# Substitutions in a minibinder against an archaeal 3-ketoacyl-ACP reductase

Target, 3-ketoacyl-ACP reductase: MNLLKDKIVLITGASKGLGRAIAEKFSAEGARIAINYNHDARSAELLREKLPGSEIFQADVSSHDSVKNMIEEIHKKMGTIDILVNNAGMWHLLSWDDFDDAKVNEMISVNLMGQIYAAKECLEDIKKNKGIIINMASNAGVGTAASNTTFYSISKAGVIMLTKRLAFDLSGTGVRVNAIAPGWIETDMTIGGKTSEEIKNLEHSFISRTSLKMFGKPEYIADAALFLATDASKYMNGQVLVVDGGRIDNLTHSL

Starting binder, 64 residues: SIEEELKEELRSLLSRIQGSDAPAEAFQFEFQLLYERVQKSGVKTPEIKELKDQVSEAINGKMN

Computed backbone of the complex, before any changes:
């Protein structure tokens, strides 16, 4: 309890999904969350109401100026950042036959450049505080046989390399930089309009691709993030923590 | 026709995404399977492309 007492944590893309789960987990440990959102102010406000000492900050992570302005606002309202969680992301399926420059560039801009910009603008704070950077990659960036994920996978492989390089570049500062590579996260298979048989078939397709034979949940990723944010992981730097239920469709072995 | 079947599946998925409070993760795996079927079909009409784009945009609207 209180593992992150009074730490100021910036989480990009924090109003929904994995970012929200991480925000809730860290706040339960005493952190003050800087909740970044881009378009959904409503979800961000609802989260702020739940999390003591938190504030919301609009920014488009793909814009360096937007990120810079957000960090200035965090300084005014909260203080210097101890922990950066680079979570904001964009996900498009694209085959080579369905190639779309705009979608590829969007994934690079949000998933990779957005993490670079946030790290760059937080770096002075993080170094001063001997803080922590956690980058959200994906097991796609490590390599799976999932169809039509080439360009998303490239963006997330870039995040993996960013993690390794930034940890090296910050040698001697006391800063730690690590990544989490999640697999597919499923929260509730009872969602709208499906028969019991259709649900069963989707469940089978999903879990058969993992050695644990179980669904991923946002709280499993939040637990990994908390581990990386605390002294429990103090000897880990530049590493990618794969949290995907033991995906069996490796790129090198699934063909 | 296979095109009409695929269009109906894409429209149904889009409607469920837009009418649901469920997170993006609830729809990503299903869309990946449907997208794969579309690509295997060889159907490349503007209508199919537009529907795929709409589903993708709806999913991404739930991610951040």
């Amino acid at each position: 309890m209180n593992l992150l007492k009074d730490k100021i944590v910036l989480i990009t893309g924090a109003s929904k999904g994995l970012g929200r789960a991480i925000a809730e987990k860290f706040s339960a440990e005493g952190a003050r969350i800087a909740i970044n959102y881009n378009h959904d102010a409503r979800s961000a406000e609802l989260l702020r109401e739940k999390l003591p000492g938190s504030e919301i900050f609009q920014a488009d992570v793909s814009s360096h100026d937007s990120v810079k302005n957000m960090i200035e606002e965090i300084h005014k309202k909260m203080g210097t950042i101890d922990i950066l969680v680079n979570n904001a992301g964009m996900w498009h399926l694209l085959s080579w036959d369905d190639f779309d420059d705009a979608k590829v560039n969007e994934m690079i801009s949000v998933n990779l450049m957005g993490q670079i910009y946030a790290a760059k603008e937080c770096l002075e704070d993080i170094k001063k505080n001997k803080g922590i950077i956690i980058n959200m990659a994906s097991n796609a960036g490590v390599g799976t046989a999932a169809s039509n994920t080439t360009f998303y996978s490239i963006s997330k492989a870039g995040v993996i390399m960013l993690t390794k390089r930034l940890a090296f570049d910050l040698s001697g500062t006391g800063v730690r930089v690590n990544a989490i590579a999640p697999g597919w996260i499923e929260t509730d298979m009872t969602i709208g309009g499906k028969t019991s048989e259709e649900i069963k078939n989707l469940e089978h397709s999903f879990i058969s691709r993992t050695s644990l034979k179980m669904f991923g949940k946002p709280e499993y990723i939040a637990d990994a993030a908390l581990f990386l944010a605390t002294d429990a992981s103090k000897y880990m730097n530049g590493q990618v923590l794969v949290v995907d239920g033991g995906r069996i469709d490796n790129l090198t072995h699934s063909l | 026709s296979i095109e009409e079947e695929l269009k109906e599946e894409l429209r149904s998925l889009l409607s469920r995404i837009q009418g649901s409070d469920a997170p993006a993760e609830a729809f990503q795996f299903e869309f990946q399977l449907l997208y794969e079927r579309v690509q295997k079909s060889g159907v490349k009409t503007p209508e199919i492309k537009e529907l795929k784009d709409q589903v993708s945009e709806a999913i991404n609207g739930k991610m951040n």

The site consisted largely of target loops. One carried M90, W91, H92 and L93 and continued to the acidic D97 and D98, while others contributed S147, N148 and W184. A target helix added L202, F206 and R209. The binder faced this surface mainly with its second and third helices.

All structures, and all gains, losses and neutral effects described here, were computed rather than measured. Each round applied substitutions to the template, meaning the best binder up to that point.

## Round 1

With F to L at position 31 and K to R at position 52 applied, predicted binding was reduced, and the starting design remained the template. L31 still lay against target W91 and L93, and R52 kept the salt bridge to target D98. Binder Y35, however, lost its contact with target L94 and its hydrogen bonds to the S95 backbone and D98. These conservative substitutions may have done their harm by unsettling a neighbor.

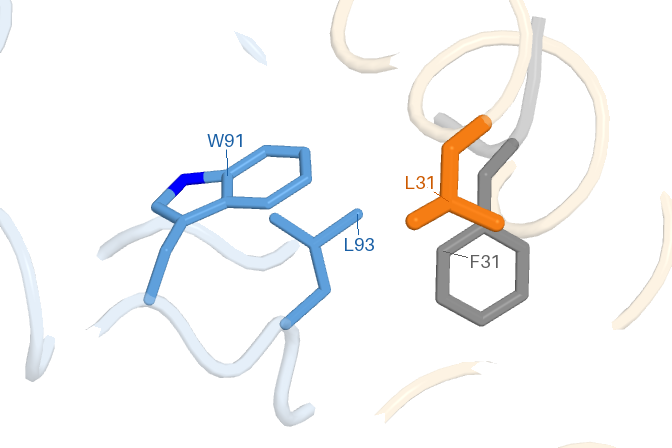
F to L at position 31 beside target W91 and L93, with the old side chain gray, the new one orange and target residues blue. Only one of the repeated predictions is pictured each time, with dashes for its possible hydrogen bonds; the text follows the consensus of the predictions, so the two can differ.

## Round 2

The variant carrying Q to R at position 39, K to G at position 52 and I to T at position 59 was set against the template, and its computed binding was inferior. R39 touched target S95 without the glutamine's hydrogen bond, and G52 gave up the salt bridge to target D98. T59 still met target W91, but binder M63 no longer did. Glycine may also have destabilized the third helix.

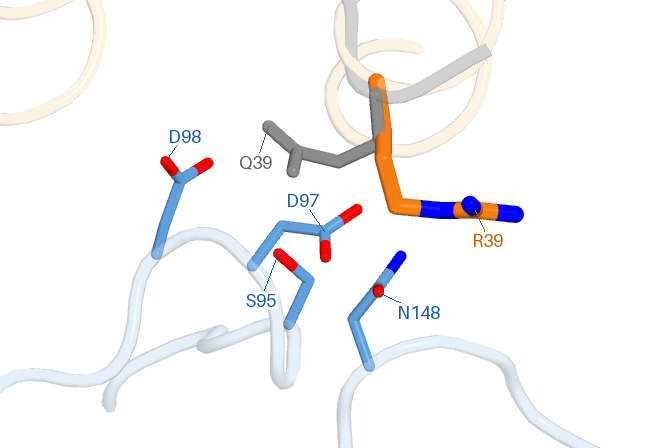
Q to R at position 39, with target S95, D97, D98 and N148.

## Round 3

The binder was changed by F to Y at position 27, Y to H at position 35 and K to E at position 44. Modelled binding was impaired. H35 retained target L93 and N148 but lost the tyrosine's reach to L94, S95 and D98. E44 replaced a salt bridge to target D97 with a negative charge near D98. New hydrogen bonds to target N148, and Y27 resting on target G192, apparently did not compensate.

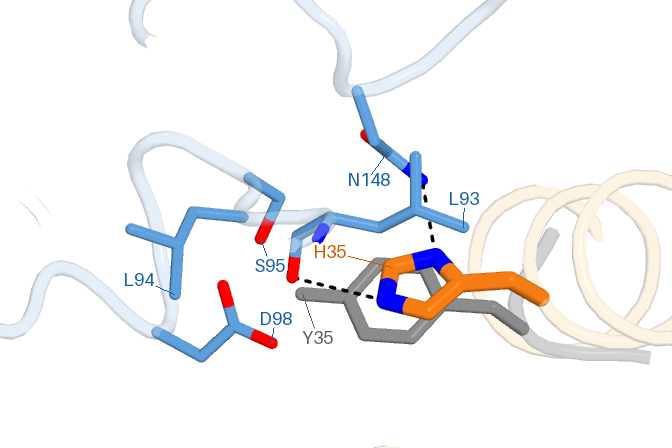
Y to H at position 35, with target L93, L94, S95, D98 and N148.

## Round 4

For Y to M at position 35 with K to N at position 52, binding was expected to be weaker than the template's. Y35 had hydrogen-bonded to target D98 and the backbone of L93 and S95, whereas M35 merely leaned on L93. N52 made no lasting contact, and binder Q39 let go of target S95. Both substitutions removed a partner of target D98, a plausible shared cause.

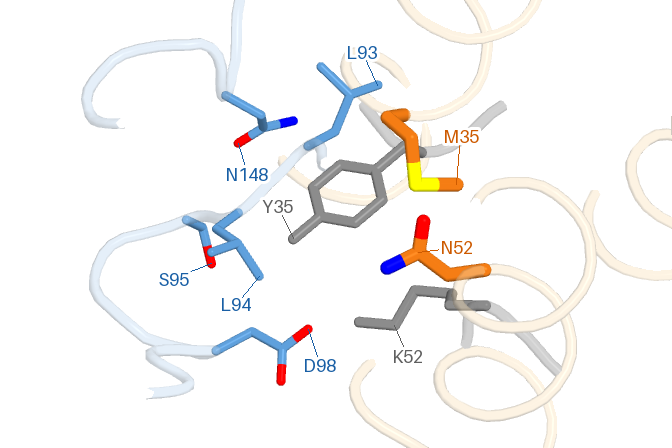
Y to M at position 35 and K to N at position 52, with target L93, S95 and D98.

## Round 5

P to G at position 23 and S to D at position 56 were predicted to favor complex formation, and both entered the template. D56 kept the serine's hydrogen bond to target H92, packed against that residue and added a salt bridge to target K103. G23, in a loop, only grazed target G17. The charge pairing was the likelier explanation, although neither substitution was tested alone.

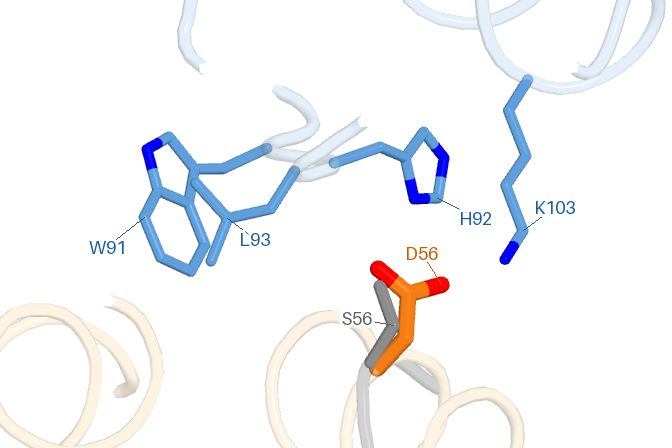
S to D at position 56, with target W91, H92, L93 and K103.

## Round 6

The combined effect of F to Y at position 31, K to L at position 62 and N to D at position 64 was to boost predicted binding, and all were carried forward. Y31 preserved the packing against target W91 and L93, while L62 removed a positive charge near target K16. The terminal D64 settled along target N38, H39 and D40, hydrogen-bonding to their backbone, where the asparagine had bonded to N38 and G89. Either reduced repulsion or this anchoring could have helped.

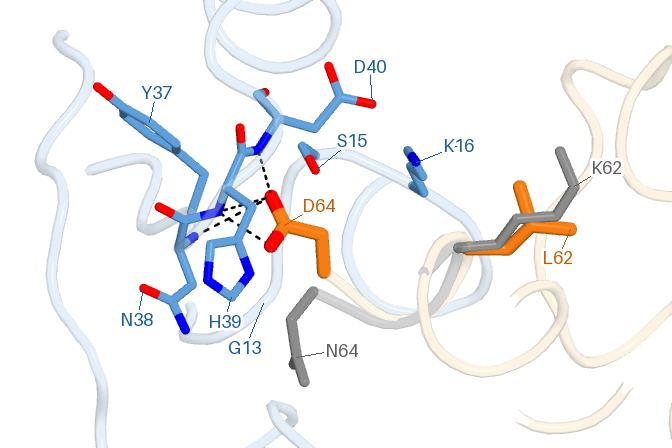
N to D at position 64 and K to L at position 62, with target K16, N38, H39 and D40.

## Round 7

With Q to P at position 28, E to L at position 36 and N to Q at position 60 applied, modelled binding was greatly reduced. P28 kept target W91 but lost W184, and L36 gave up the hydrogen bond to target S147. Q60 retained the asparagine's contacts. Proline lacks the backbone NH that a helix uses, so it may have distorted the second helix, consistent with binder Y31 and Q32 also losing tryptophan contacts.

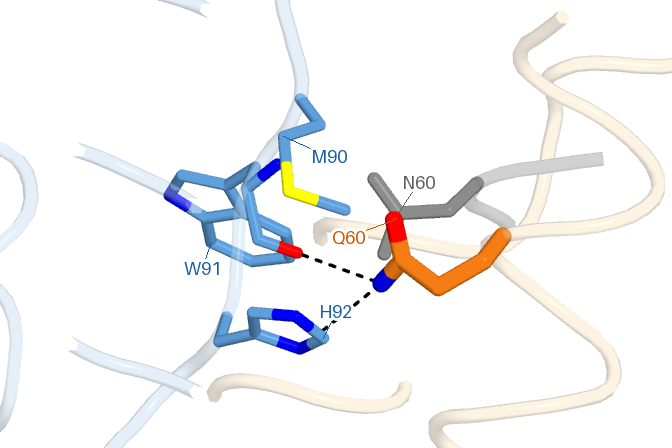
N to Q at position 60, with target M90, W91 and H92.

## Round 8

A variant with E to D at position 25, Q to I at position 32 and E to R at position 36 proved far inferior to the template in computed binding. The shorter D25 left target L18 and I185 for T187. I32 gained hydrophobic contacts but lost the hydrogen bond to the target S147 backbone. R36 also abandoned S147 and brought a positive charge near target R209. Extra packing seemingly could not offset these polar changes.

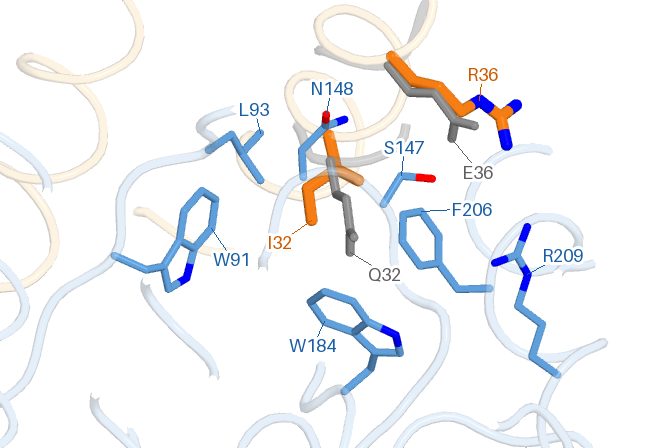
Q to I at position 32 and E to R at position 36, with target S147, W184, F206 and R209.

## Round 9

The binder received Q to E at position 28, D to N at position 56 and I to D at position 59. A severe impairment of predicted binding followed. E28 still touched target W91 and W184, while N56 held target H92 but forfeited the K103 salt bridge. D59 exchanged packing against target W91 for a hydrogen bond. Placing carboxylates against tryptophans was probably costly, because charged groups give up water reluctantly.

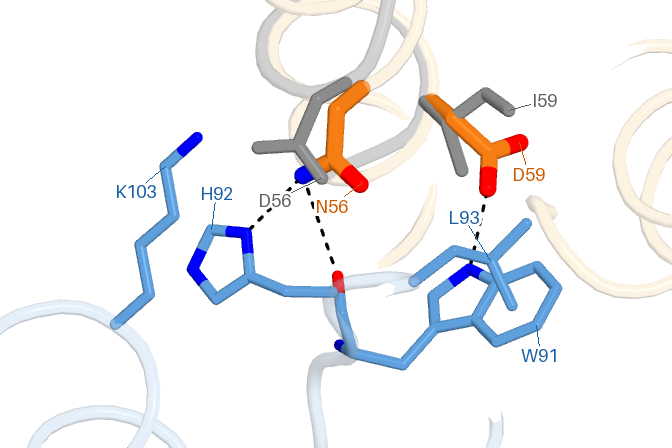
D to N at position 56 and I to D at position 59, with target W91, H92 and K103.

## Round 10

For Q to I at position 28, Y to S at position 31 and M to V at position 63, binding was expected to be much weaker than the template's. Each position lost a hydrophobic target partner: W184 for I28, L93 for S31 and W91 for V63. Binder Y35 also lost its hydrogen bonds to the target backbone. The shorter side chains probably left the surface around target W91 poorly covered.

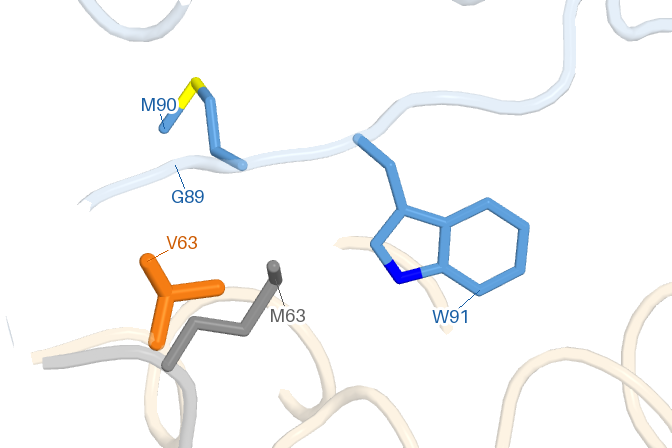
M to V at position 63, with target G89, M90 and W91.

## Round 11

E to L at position 25 and Y to V at position 31 were predicted to disfavor complex formation strongly. Both new side chains kept their packing partners, but L25 could not reproduce the glutamate's hydrogen bond to the target L18 backbone. Binder E30 lost its salt bridge to target K194. Binder Y35 again slipped from target L94, as in rounds 1 and 10, suggesting that a ring at position 31 helped to position it.

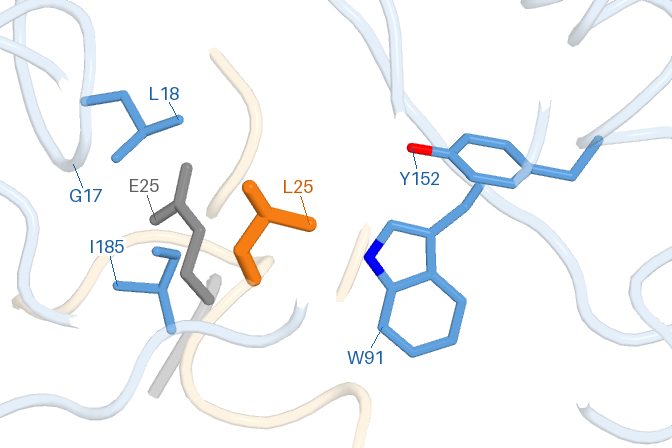
E to L at position 25, with target G17, L18 and I185.

## Round 12

Together, E to K at position 25, L to M at position 33 and Q to V at position 39 sharply reduced computed binding. K25 still lay against target L18 and I185, and V39 against target S95, but each lacked its predecessor's hydrogen bond. Binder Q28 and Q32 both lost target W184. These losses apparently outweighed gains that included M33 packing against target R209.

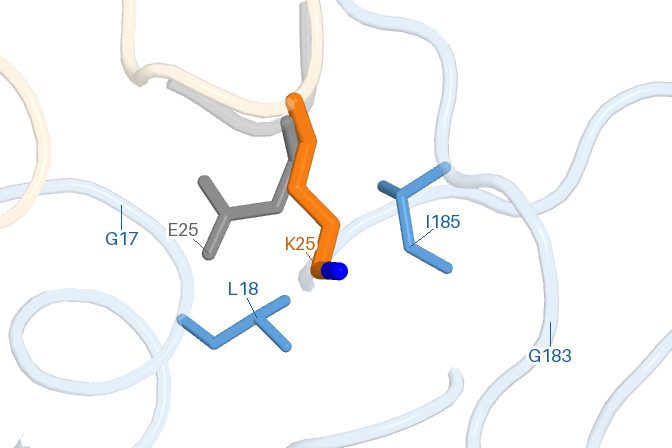
E to K at position 25, with target G17, L18, G183 and I185.

## Round 13

With R to L at position 16 and E to Q at position 25 applied, predicted binding fell steeply. R16 had touched target I191 and G192 and hydrogen-bonded to the I191 backbone, whereas L16 scarcely reached G192. Q25, despite its similar size, lost the bond to the target L18 backbone. That bond therefore seemed to need both glutamate's length and its charge, although position 25 never changed alone.

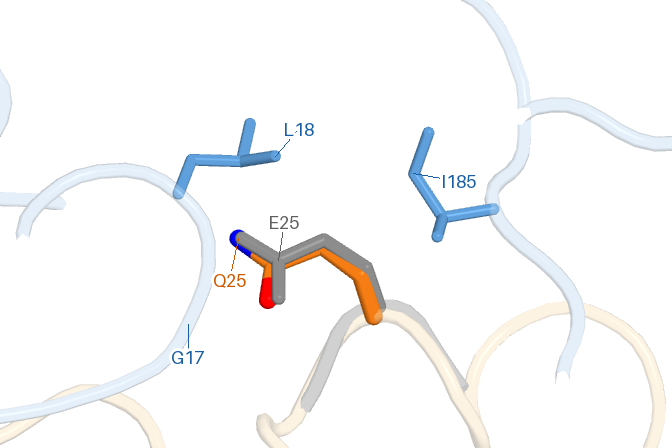
E to Q at position 25, with target G17, L18 and I185.

## Round 14

The variant with A to L at position 22 and Q to Y at position 32 was compared with the template, and its modelled binding was superior. Both substitutions were adopted. Y32 kept target L93 and W184 and added packing against A146 and S147. Unlike isoleucine in round 8, it also preserved the hydrogen bond to the S147 backbone. This combination plausibly explained the gain, though L22, which brushed target T187, may have contributed.

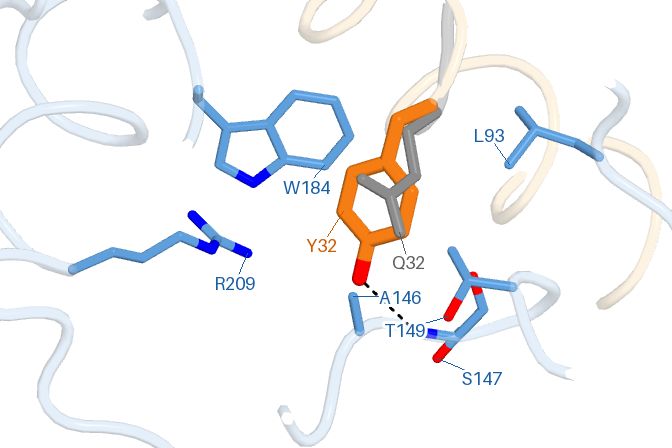
Q to Y at position 32, with target L93, A146, S147 and W184.

## Round 15

The binder was altered by F to D at position 29 and Y to Q at position 35, and a large loss of predicted binding followed. F29 had nestled among target W184, L202, S205, F206 and R209. D29 retained only F206 and sat near the like-charged target E186. Q35 kept only its packing against target L93. Removing both broadly connected rings probably accounted for the size of the loss.

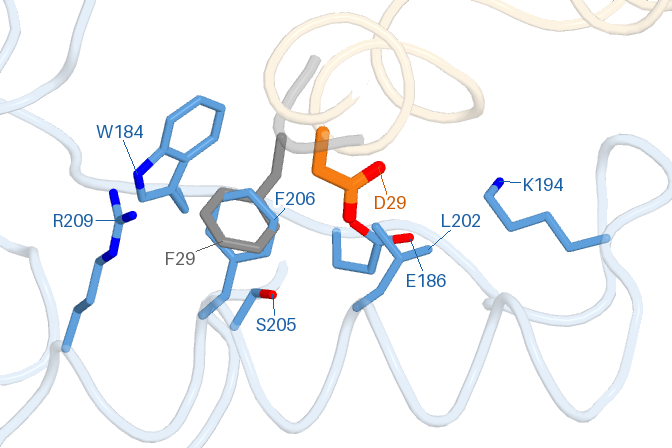
F to D at position 29, with target W184, E186, L202, F206 and R209.

## Round 16

For E to K at position 5, Y to F at position 31 and D to N at position 64, binding was expected to be on par with that of the template, which was retained. Position 5 made no lasting target contact, and F31 packed like the tyrosine. N64 used its own backbone to hydrogen-bond to target N38 and H39. The Y31 hydroxyl and D64 side-chain charge thus appeared dispensable, pointing indirectly to L62 as a contributor in round 6.

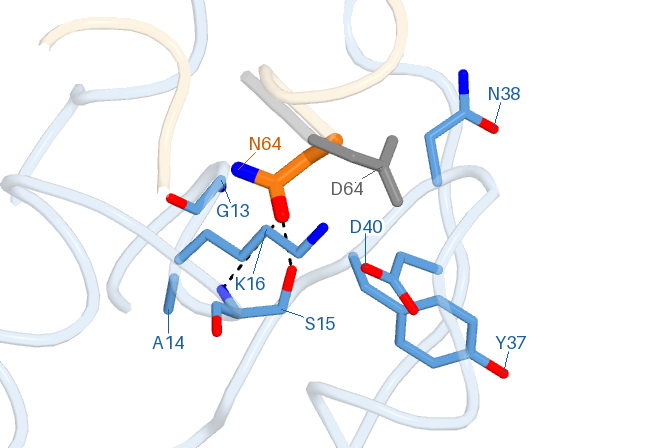
D to N at position 64, with target S15, K16, Y37, N38 and D40.

## Round 17

K to E at position 44 and I to N at position 59 were computed to disfavor complex formation heavily. K44 had only skimmed target D97, so little direct contact was lost there, though an acid may suit that region poorly. N59 hardly reached target W91, and binder Y31 lost that tryptophan too. As with threonine and aspartate, a polar residue seemed a poor replacement for I59.

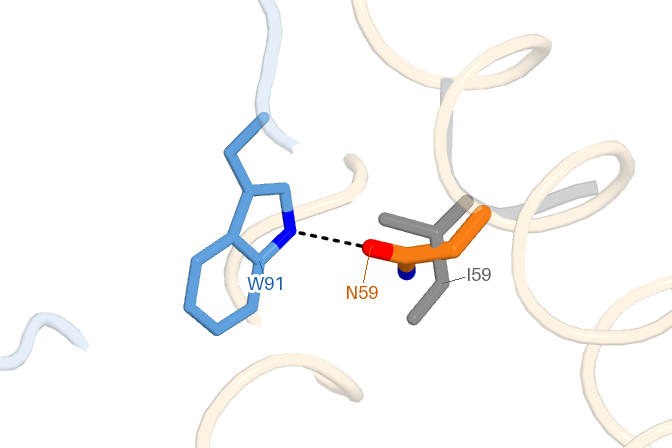
I to N at position 59, with target W91.

## Round 18

The effect of E to Q at position 36 and N to P at position 60 was to reduce predicted binding drastically. Q36 stayed on target S147 and added a hydrogen bond to N148. P60 lost both the packing against target M90 and the hydrogen bond to the W91 backbone, and binder I59 also came off W91. Disruption of the third helix by proline was the more probable cause.

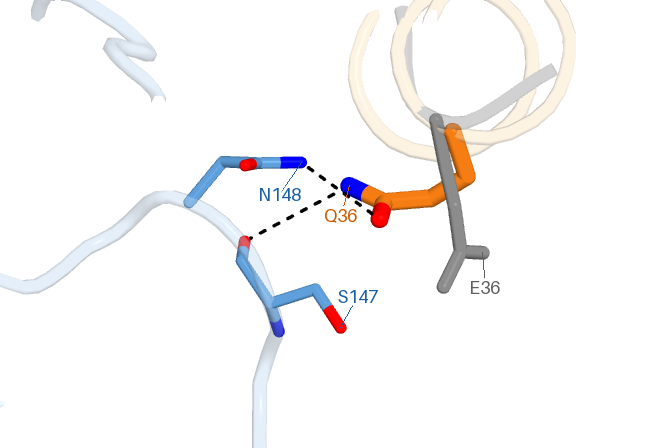
E to Q at position 36, with target S147 and N148.

## Final design

The best design was the template from round 14: SIEEELKEELRSLLSRIQGSDLGAEAFQFEYYLLYERVQKSGVKTPEIKELKDQVDEAINGLMD

It carried L22, G23, Y31, Y32, D56, L62 and D64. Its predicted binding was far better than the starting design's, and its interface was modelled with confidence.

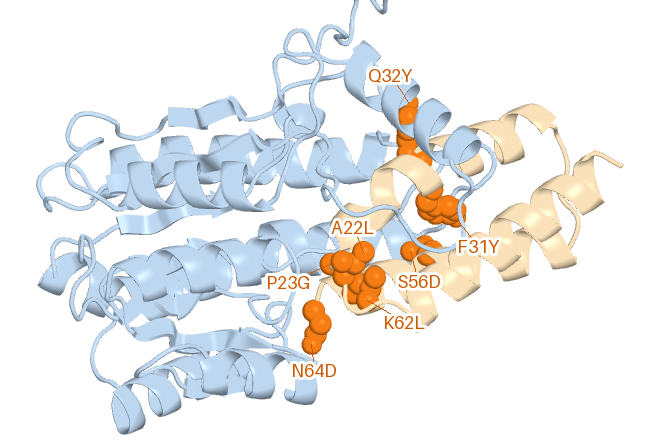
The final complex, with the target pale blue, the binder pale orange and side chains that differ from the start as orange spheres.

## What the target wants from a binder

Because substitutions were always combined, preferences at single positions remained inferences. The predictions favored an aromatic face on the binder's second helix: F29 against target W184 and F206, F or Y at position 31 against target W91 and L93, Y32 beside target S147, and Y35 bonding to the target loop from L93 to D98. On the third helix, they favored hydrophobic I59 and M63 over target W91.

Around this core, they favored polar side chains of suitable reach and charge: E25 for the target L18 backbone, E36 for target S147, Q39 for target S95, K52 for target D98, D56 for target H92 and K103, and N60 for the target W91 backbone. They argued against prolines within the contacting helices, smaller replacements for the aromatics, polar residues at position 59, and like charges near target K16, D98, E186 or R209.